Interviewer: The target is a ubiquitin-like domain-containing protein from Clostridia: MDQDKVIITVNFIKRNISHDLEVPLDISANELCFALFELYLPSTEESFEHYYLRTERPIALLKGDSTLREFGIRNGSIINITR

The starting nanobody is: QVQLQESGGGLVQAGGSLRLSCAASGRTFSNLAMGWYRQAPGKEREFVATILSNGVALYADSVKGRFTISRDNAKNTVYLQMNSLKPEDTAVYYCAATRSRFSIYPPFDEEAYAYWGQGTQVTVSS

This is the structural model for those sequences.
């Protein structure tokens, strides 16, 4: 049976912050980026277009309207944010 | 009048489960973050879990793998499924919601929340 949600690890490299999130697989890469902005950057008002989401397991650049499921995101996927 | 009302608390043995509900009324909550905090006697209130409008959730380390937050936006309700309960989970559990979608505080920070319930007691006996 396909999963609806998975646990991923998000690393903010420059901030040395790492958190595990439960994410729905049927949201888009852009929606995840917005959620990460909402969770971690609300005080900055920076555009989330300055953030690149690089994943591991699988290795990809998350961007656009494709869903996390379509990118192959699964339990244990790691998302690295370099900004 | 905006109101958050928790229910589902009670006494349970260690290893047991409870499901908390928080019914929200008085405005639309579907675009807001909602979460759970808890306060044990003699301790500061601590973050338990938060869920964003799109379903992304964050948990405190102490409850990961045991607690699951969910929401039903049609009912303006957020839930906390608590499994494998331990005596240290004993506390008053508070439901909270942010004032707006765009806050200067992150949803795991108490300062993000403008609306709070009155709390429901959870007691886990050994």
């Amino acid at each position: 049976m396909d999963q609806d949600k998975v646990i991923i690890t998000v690393n903010f490299i420059k901030r040395n912050i790492s958190h595990d999130l439960e994410v729905p697989l049927d949201i888009s890469a852009n929606e995840l980026c917005f959620a990460l902005f909402e969770l971690y950057l609300p005080s900055t008002e920076e555009s989330f277009e300055h953030y690149y989401l690089r994943t591991e397991r699988p290795i990809a650049l998350l961007k656009g309207d494709s869903t996390l499921r379509e990118f192959g995101i699964r339990n244990g996927s790691i998302i690295n944010i370099t900004r | 009048q905006v109101q958050l009302q928790e229910s589902g608390g009670g006494l349970v043995q260690a290893g047991g489960s409870l499901r908390l509900s928080c019914a929200a009324s008085g405005r639309t909550f579907s675009n807001l973050a909602m979460g759970w905090y808890r306060q044990a006697p003699g301790k500061e209130r601590e973050f338990v879990a938060t869920i964003l409008s799109n379903g992304v959730a964050l948990y405190a380390d102490s409850v990961k793998g045991r607690f699951t937050i969910s929401r039903d936006n049609a009912k303006n309700t957020v839930y906390l499924q608590m499994n494998s309960l331990k005596p240290e989970d004993t506390a008053v559990y508070y439901c909270a919601a942010t004032r707006s979608r765009f806050s200067i505080y992150p949803p795991f920070d108490e300062e993000a929340y403008a609306y709070w319930g009155q709390g429901t007691q959870v007691t886990v006996s050994s």

Designer: All structures and effects here are a model's predictions, not measurements, and real binding may differ.

Interviewer: Numbering each chain sequentially, what does p.Leu58Tyr in the binder's CDR2 do?

Designer: It gives a large predicted loss. Leu58 rests against target His19 and Leu21, whereas with tyrosine the binder cannot be placed reliably. The ring may be too bulky.

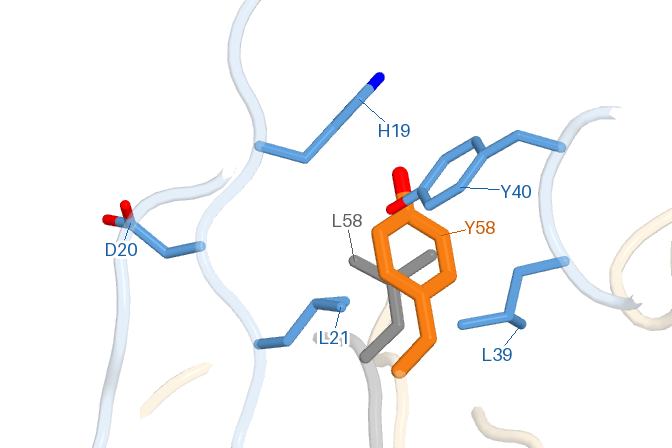
The p.Leu58Tyr swap, old side chain gray and new orange, with target His19, Asp20, Leu21, Leu39 and Tyr40 in blue. Each close-up shows one of several predicted models, with close polar atoms joined by dashes; some don't hold up in repeat predictions, and the text doesn't count them.

Interviewer: And p.Asn54Val, in the same loop?

Designer: That is expected to enhance affinity, and it enters the parent sequence. Asn54 only grazes target Pro24, Ile27, Glu31 and Ala35. Valine settles against Ile27, probably a better partner for a nonpolar side chain than for an amide.

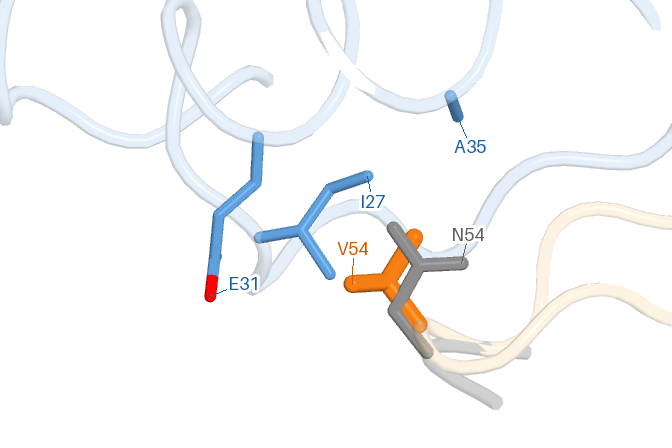
The p.Asn54Val swap with target Ile27, Glu31 and Ala35.

Interviewer: How does p.Ala57Tyr in CDR2 fare?

Designer: It underperforms badly in silico. Ala57 makes a backbone-to-backbone hydrogen bond with target Glu22. The variant has no dependable binding arrangement, so crowding near that bond is only a guess.

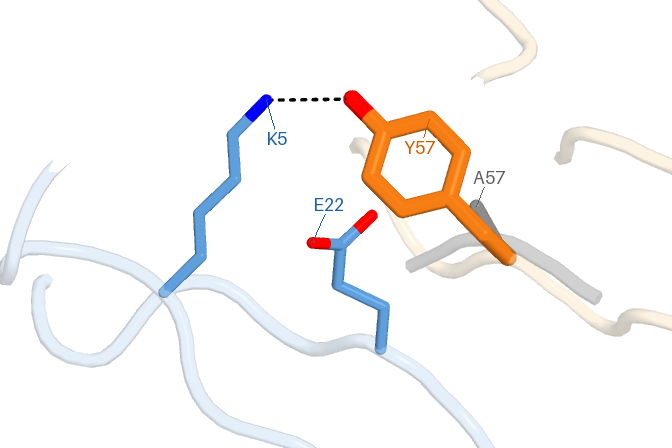
The p.Ala57Tyr swap with target Lys5 and Glu22.

Interviewer: What about p.Val56Leu next door?

Designer: It is expected to reduce affinity sharply. Val56 nestles against target Leu21, Val23 and Ala35. Leucine keeps the first two but loses Ala35, and binder Leu52 loses target Glu38. Both side chains are hydrophobic, which suggests that shape matters here.

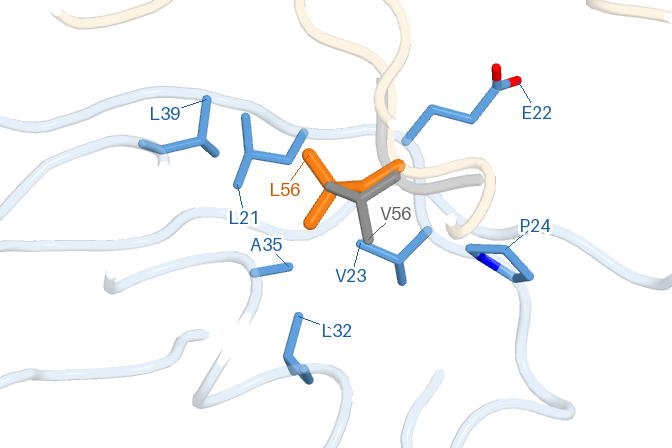
The p.Val56Leu swap amid target residues including Leu21, Val23 and Ala35.

Interviewer: What happens with p.Leu58Ala?

Designer: It outperforms in silico and joins Val54 in the parent sequence. Leucine's packing against target His19 and Leu21 dwindles to a light touch on Leu21, while binder Phe108 gains contact with target Leu39. Removing bulk here may let another part of the binder seat better.

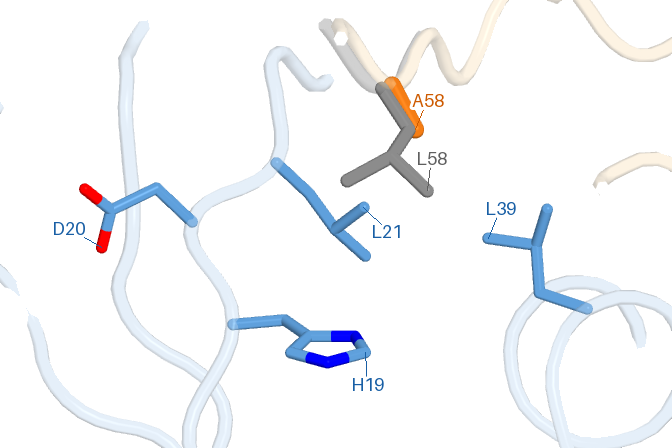
The p.Leu58Ala swap with target His19, Asp20, Leu21 and Leu39.

Interviewer: In CDR3, what comes of p.Pro107Ala?

Designer: Predicted affinity is essentially unchanged, so proline stays. Both residues lie against target Leu39. Alanine adds main-chain hydrogen bonds to the backbone of target Glu38 and Leu39, and binder Pro106 picks up target Tyr40. Losing proline's rigidity may offset those additions.

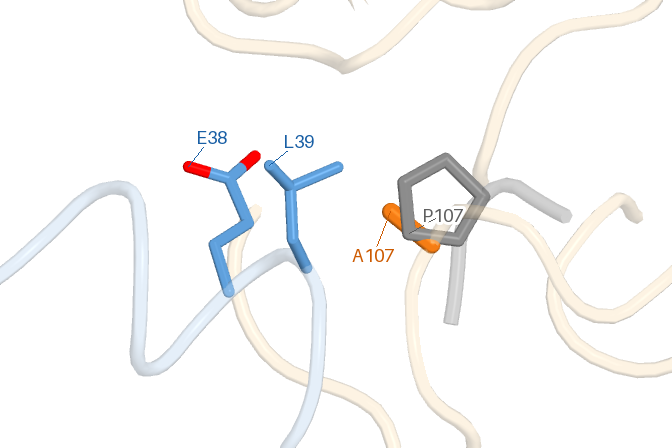
The p.Pro107Ala swap with target Glu38 and Leu39.

Interviewer: The next step is p.Gly55Tyr in CDR2. How does it compare?

Designer: The predicted loss is large. Gly55 skims target Lys5, Glu22 and Pro24, and tyrosine leans on Pro24, so the contacts alone don't explain it. Glycine permits backbone angles that other residues resist, and the loop may need them.

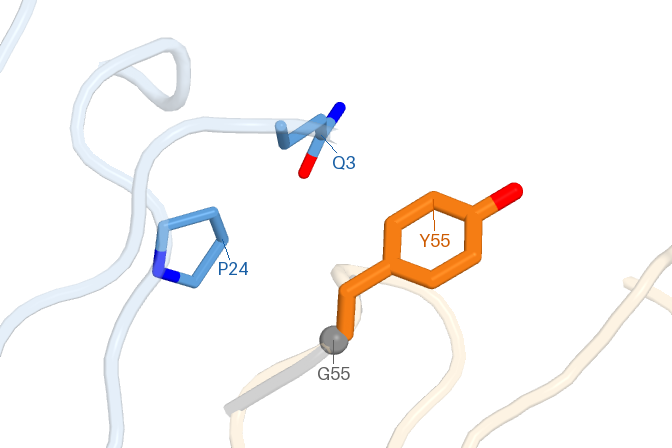
The p.Gly55Tyr swap with target Gln3 and Pro24.

Interviewer: And p.Leu52Thr, also in CDR2?

Designer: It underperforms in silico. Threonine meets the same target residues as leucine: Ala35, Glu38 and Leu39. Being shorter and more polar, it probably covers this helical surface less well.

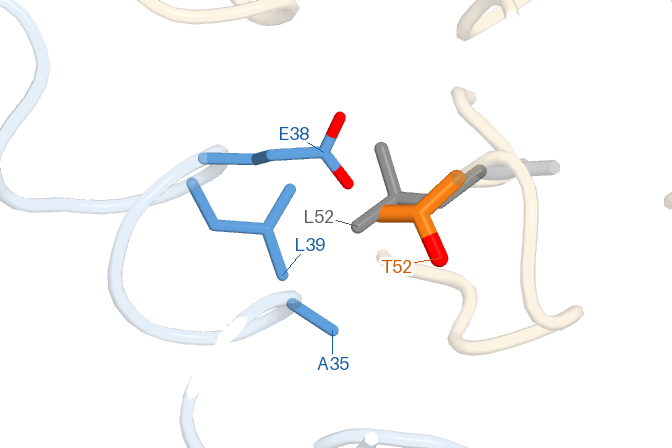
The p.Leu52Thr swap with target Ala35, Glu38 and Leu39.

Interviewer: What does p.Gly55Gln do?

Designer: It is expected to reduce affinity greatly. Like tyrosine, glutamine presses on target Pro24, which glycine only brushes. Two quite different side chains fare alike, suggesting that the position favors glycine's flexibility or tiny size.

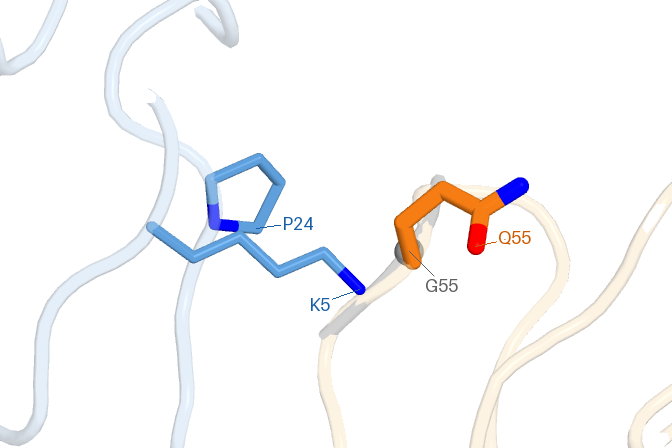
The p.Gly55Gln swap with target Lys5 and Pro24.

Interviewer: How about p.Ala57Arg?

Designer: That brings a steep predicted loss. Arginine keeps the backbone bond to target Glu22 and adds packing against both Glu22 and Lys5, but binder Tyr59 no longer rests on Glu22. The long side chain may disturb its neighbor's fit, despite the acidic partner nearby.

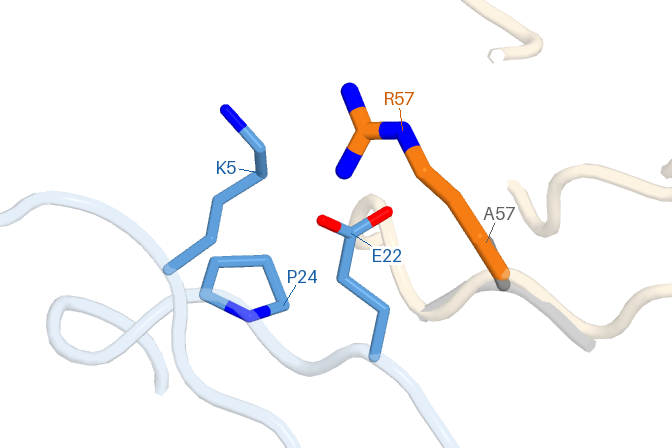
The p.Ala57Arg swap with target Lys5, Glu22 and Pro24.

Interviewer: Where does p.Ala58Asn land?

Designer: Far below the parent sequence in silico. Asparagine engages target Leu21 more than alanine does, but binder Phe108 loses target Leu39. This reverses the gain seen with alanine, consistent with a need for little bulk here. A polar amide may also suit Leu21 poorly.

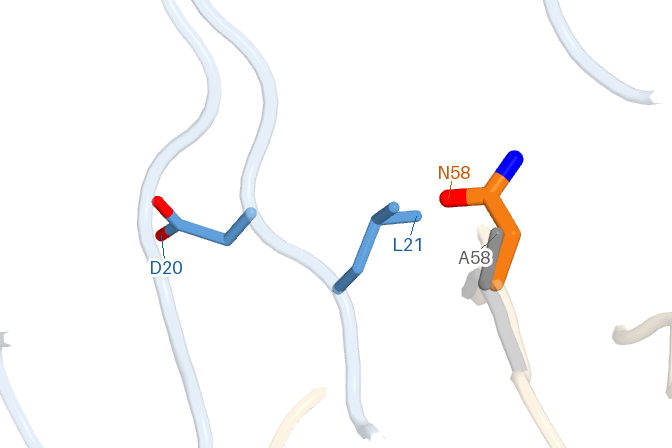
The p.Ala58Asn swap with target Asp20 and Leu21.

Interviewer: What is the effect of p.Phe108Tyr in CDR3?

Designer: It is expected to reduce affinity. Phe108 sits against target Leu39 and Tyr40. Tyrosine keeps Tyr40 but trades the Leu39 packing for a hydrogen bond to that residue's backbone. Binder Val54 and Pro107 gain target Glu31 and Glu38, respectively, while the salt bridge from binder framework Lys64 to target Asp20 disappears. The lost interactions may outweigh the new ones.

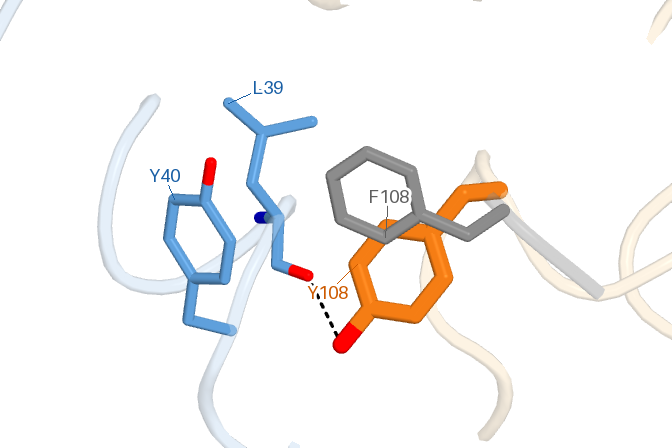
The p.Phe108Tyr swap with target Leu39 and Tyr40.

Interviewer: And p.Ala57Leu?

Designer: It underperforms heavily in silico. Leucine retains the backbone bond and lies against target Glu22, but the binder shifts. Its Tyr59 loses the hydrogen bond to Glu22, its Leu52 loses target Glu38, and its Val56 loses target Ala35. Aromatic, charged and aliphatic replacements all fare poorly here, which points to size.

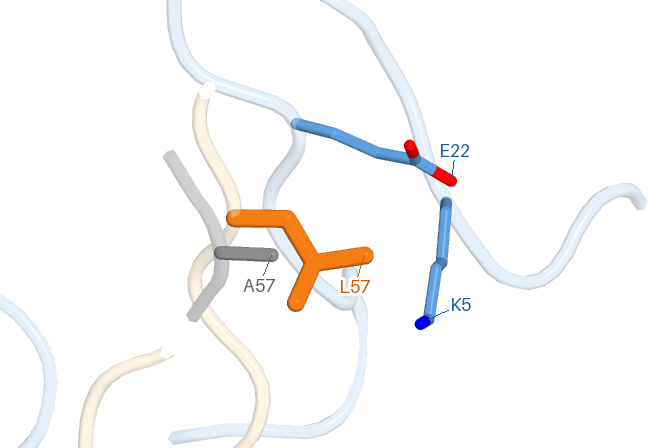
The p.Ala57Leu swap with target Lys5 and Glu22.

Interviewer: What follows from p.Ile104Val in CDR3?

Designer: This step is about neutral in silico, and isoleucine stays. Ile104 hardly reaches target Pro42 and Ser43, and valine just brushes Pro42, so the position seems peripheral.

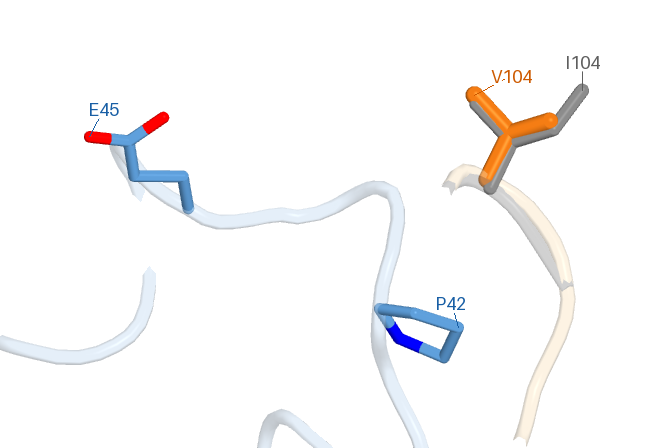
The p.Ile104Val swap with target Pro42 and Glu45.

Interviewer: How does p.Leu52Arg turn out?

Designer: As a large predicted loss. Leucine covers target Ala35, Glu38 and Leu39, while arginine yields no trustworthy placement of the binder. Together with the threonine result, this suggests that the patch prefers a hydrophobic partner, even though Glu38 is acidic.

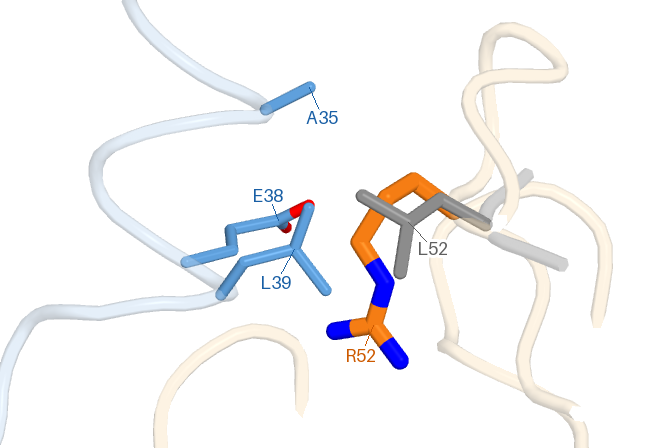
The p.Leu52Arg swap with target Ala35, Glu38 and Leu39.

Interviewer: What about p.Val56Ala?

Designer: It is expected to reduce affinity substantially. In the parent sequence, Val56 contacts target Val23 and Ala35; alanine meets Leu21 and Val23 as the binder moves. Binder Val54 gains target Glu31 and Ala35, and binder Phe108 gains target Phe12. However, binder Leu52 loses target Glu38 and Leu39, and binder Tyr59 loses its hydrogen bond to target Glu22. Given the leucine result, valine's intermediate size appears to keep the loop in position.

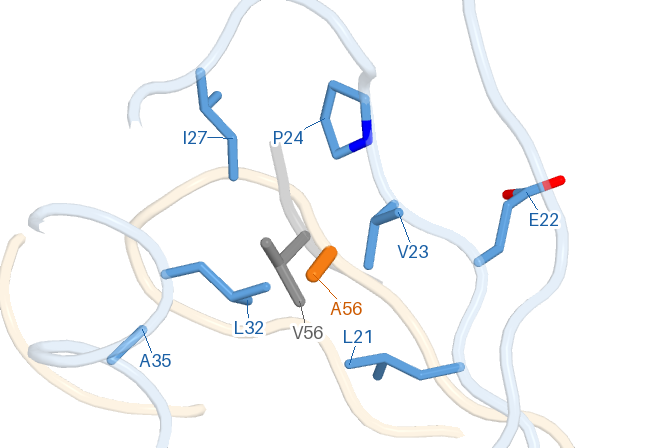
The p.Val56Ala swap amid target residues including Leu21, Glu22, Val23 and Ala35.

Interviewer: Which design is best overall?

Designer: The one carrying p.Asn54Val and p.Leu58Ala. It far outperforms the start in silico, and its interface is predicted with moderate confidence. Its sequence is: QVQLQESGGGLVQAGGSLRLSCAASGRTFSNLAMGWYRQAPGKEREFVATILSVGVAAYADSVKGRFTISRDNAKNTVYLQMNSLKPEDTAVYYCAATRSRFSIYPPFDEEAYAYWGQGTQVTVSS

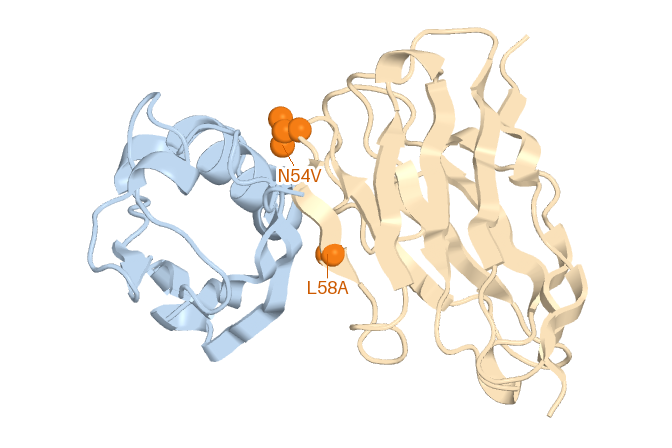
The whole final complex, target pale blue and binder pale orange, with the side chains from p.Asn54Val and p.Leu58Ala as orange spheres.

Interviewer: So what does this target want from a binder?

Designer: The predictions favor closely fitted nonpolar side chains. In CDR2, that means Leu52 against target Ala35, Glu38 and Leu39, Val54 against target Ile27, and Val56 against target Val23 and Ala35. In CDR3, Pro106 meets target Pro42, Pro107 meets target Leu39, and Phe108 covers target Leu39 and Tyr40. The polar links run from the binder's Ala57 backbone and Tyr59 to target Glu22, and from binder Lys64 to target Asp20.

They also favor keeping the binder small at Gly55, Ala57 and Ala58, while tolerating alanine at 107 and valine at 104. They disfavor polar or charged replacements for Leu52, resizing Val56, and adding a hydroxyl to Phe108. Extra bulk at binder positions 55 to 58 is the main thing to avoid, since it brings a predicted loss even when it creates a new contact.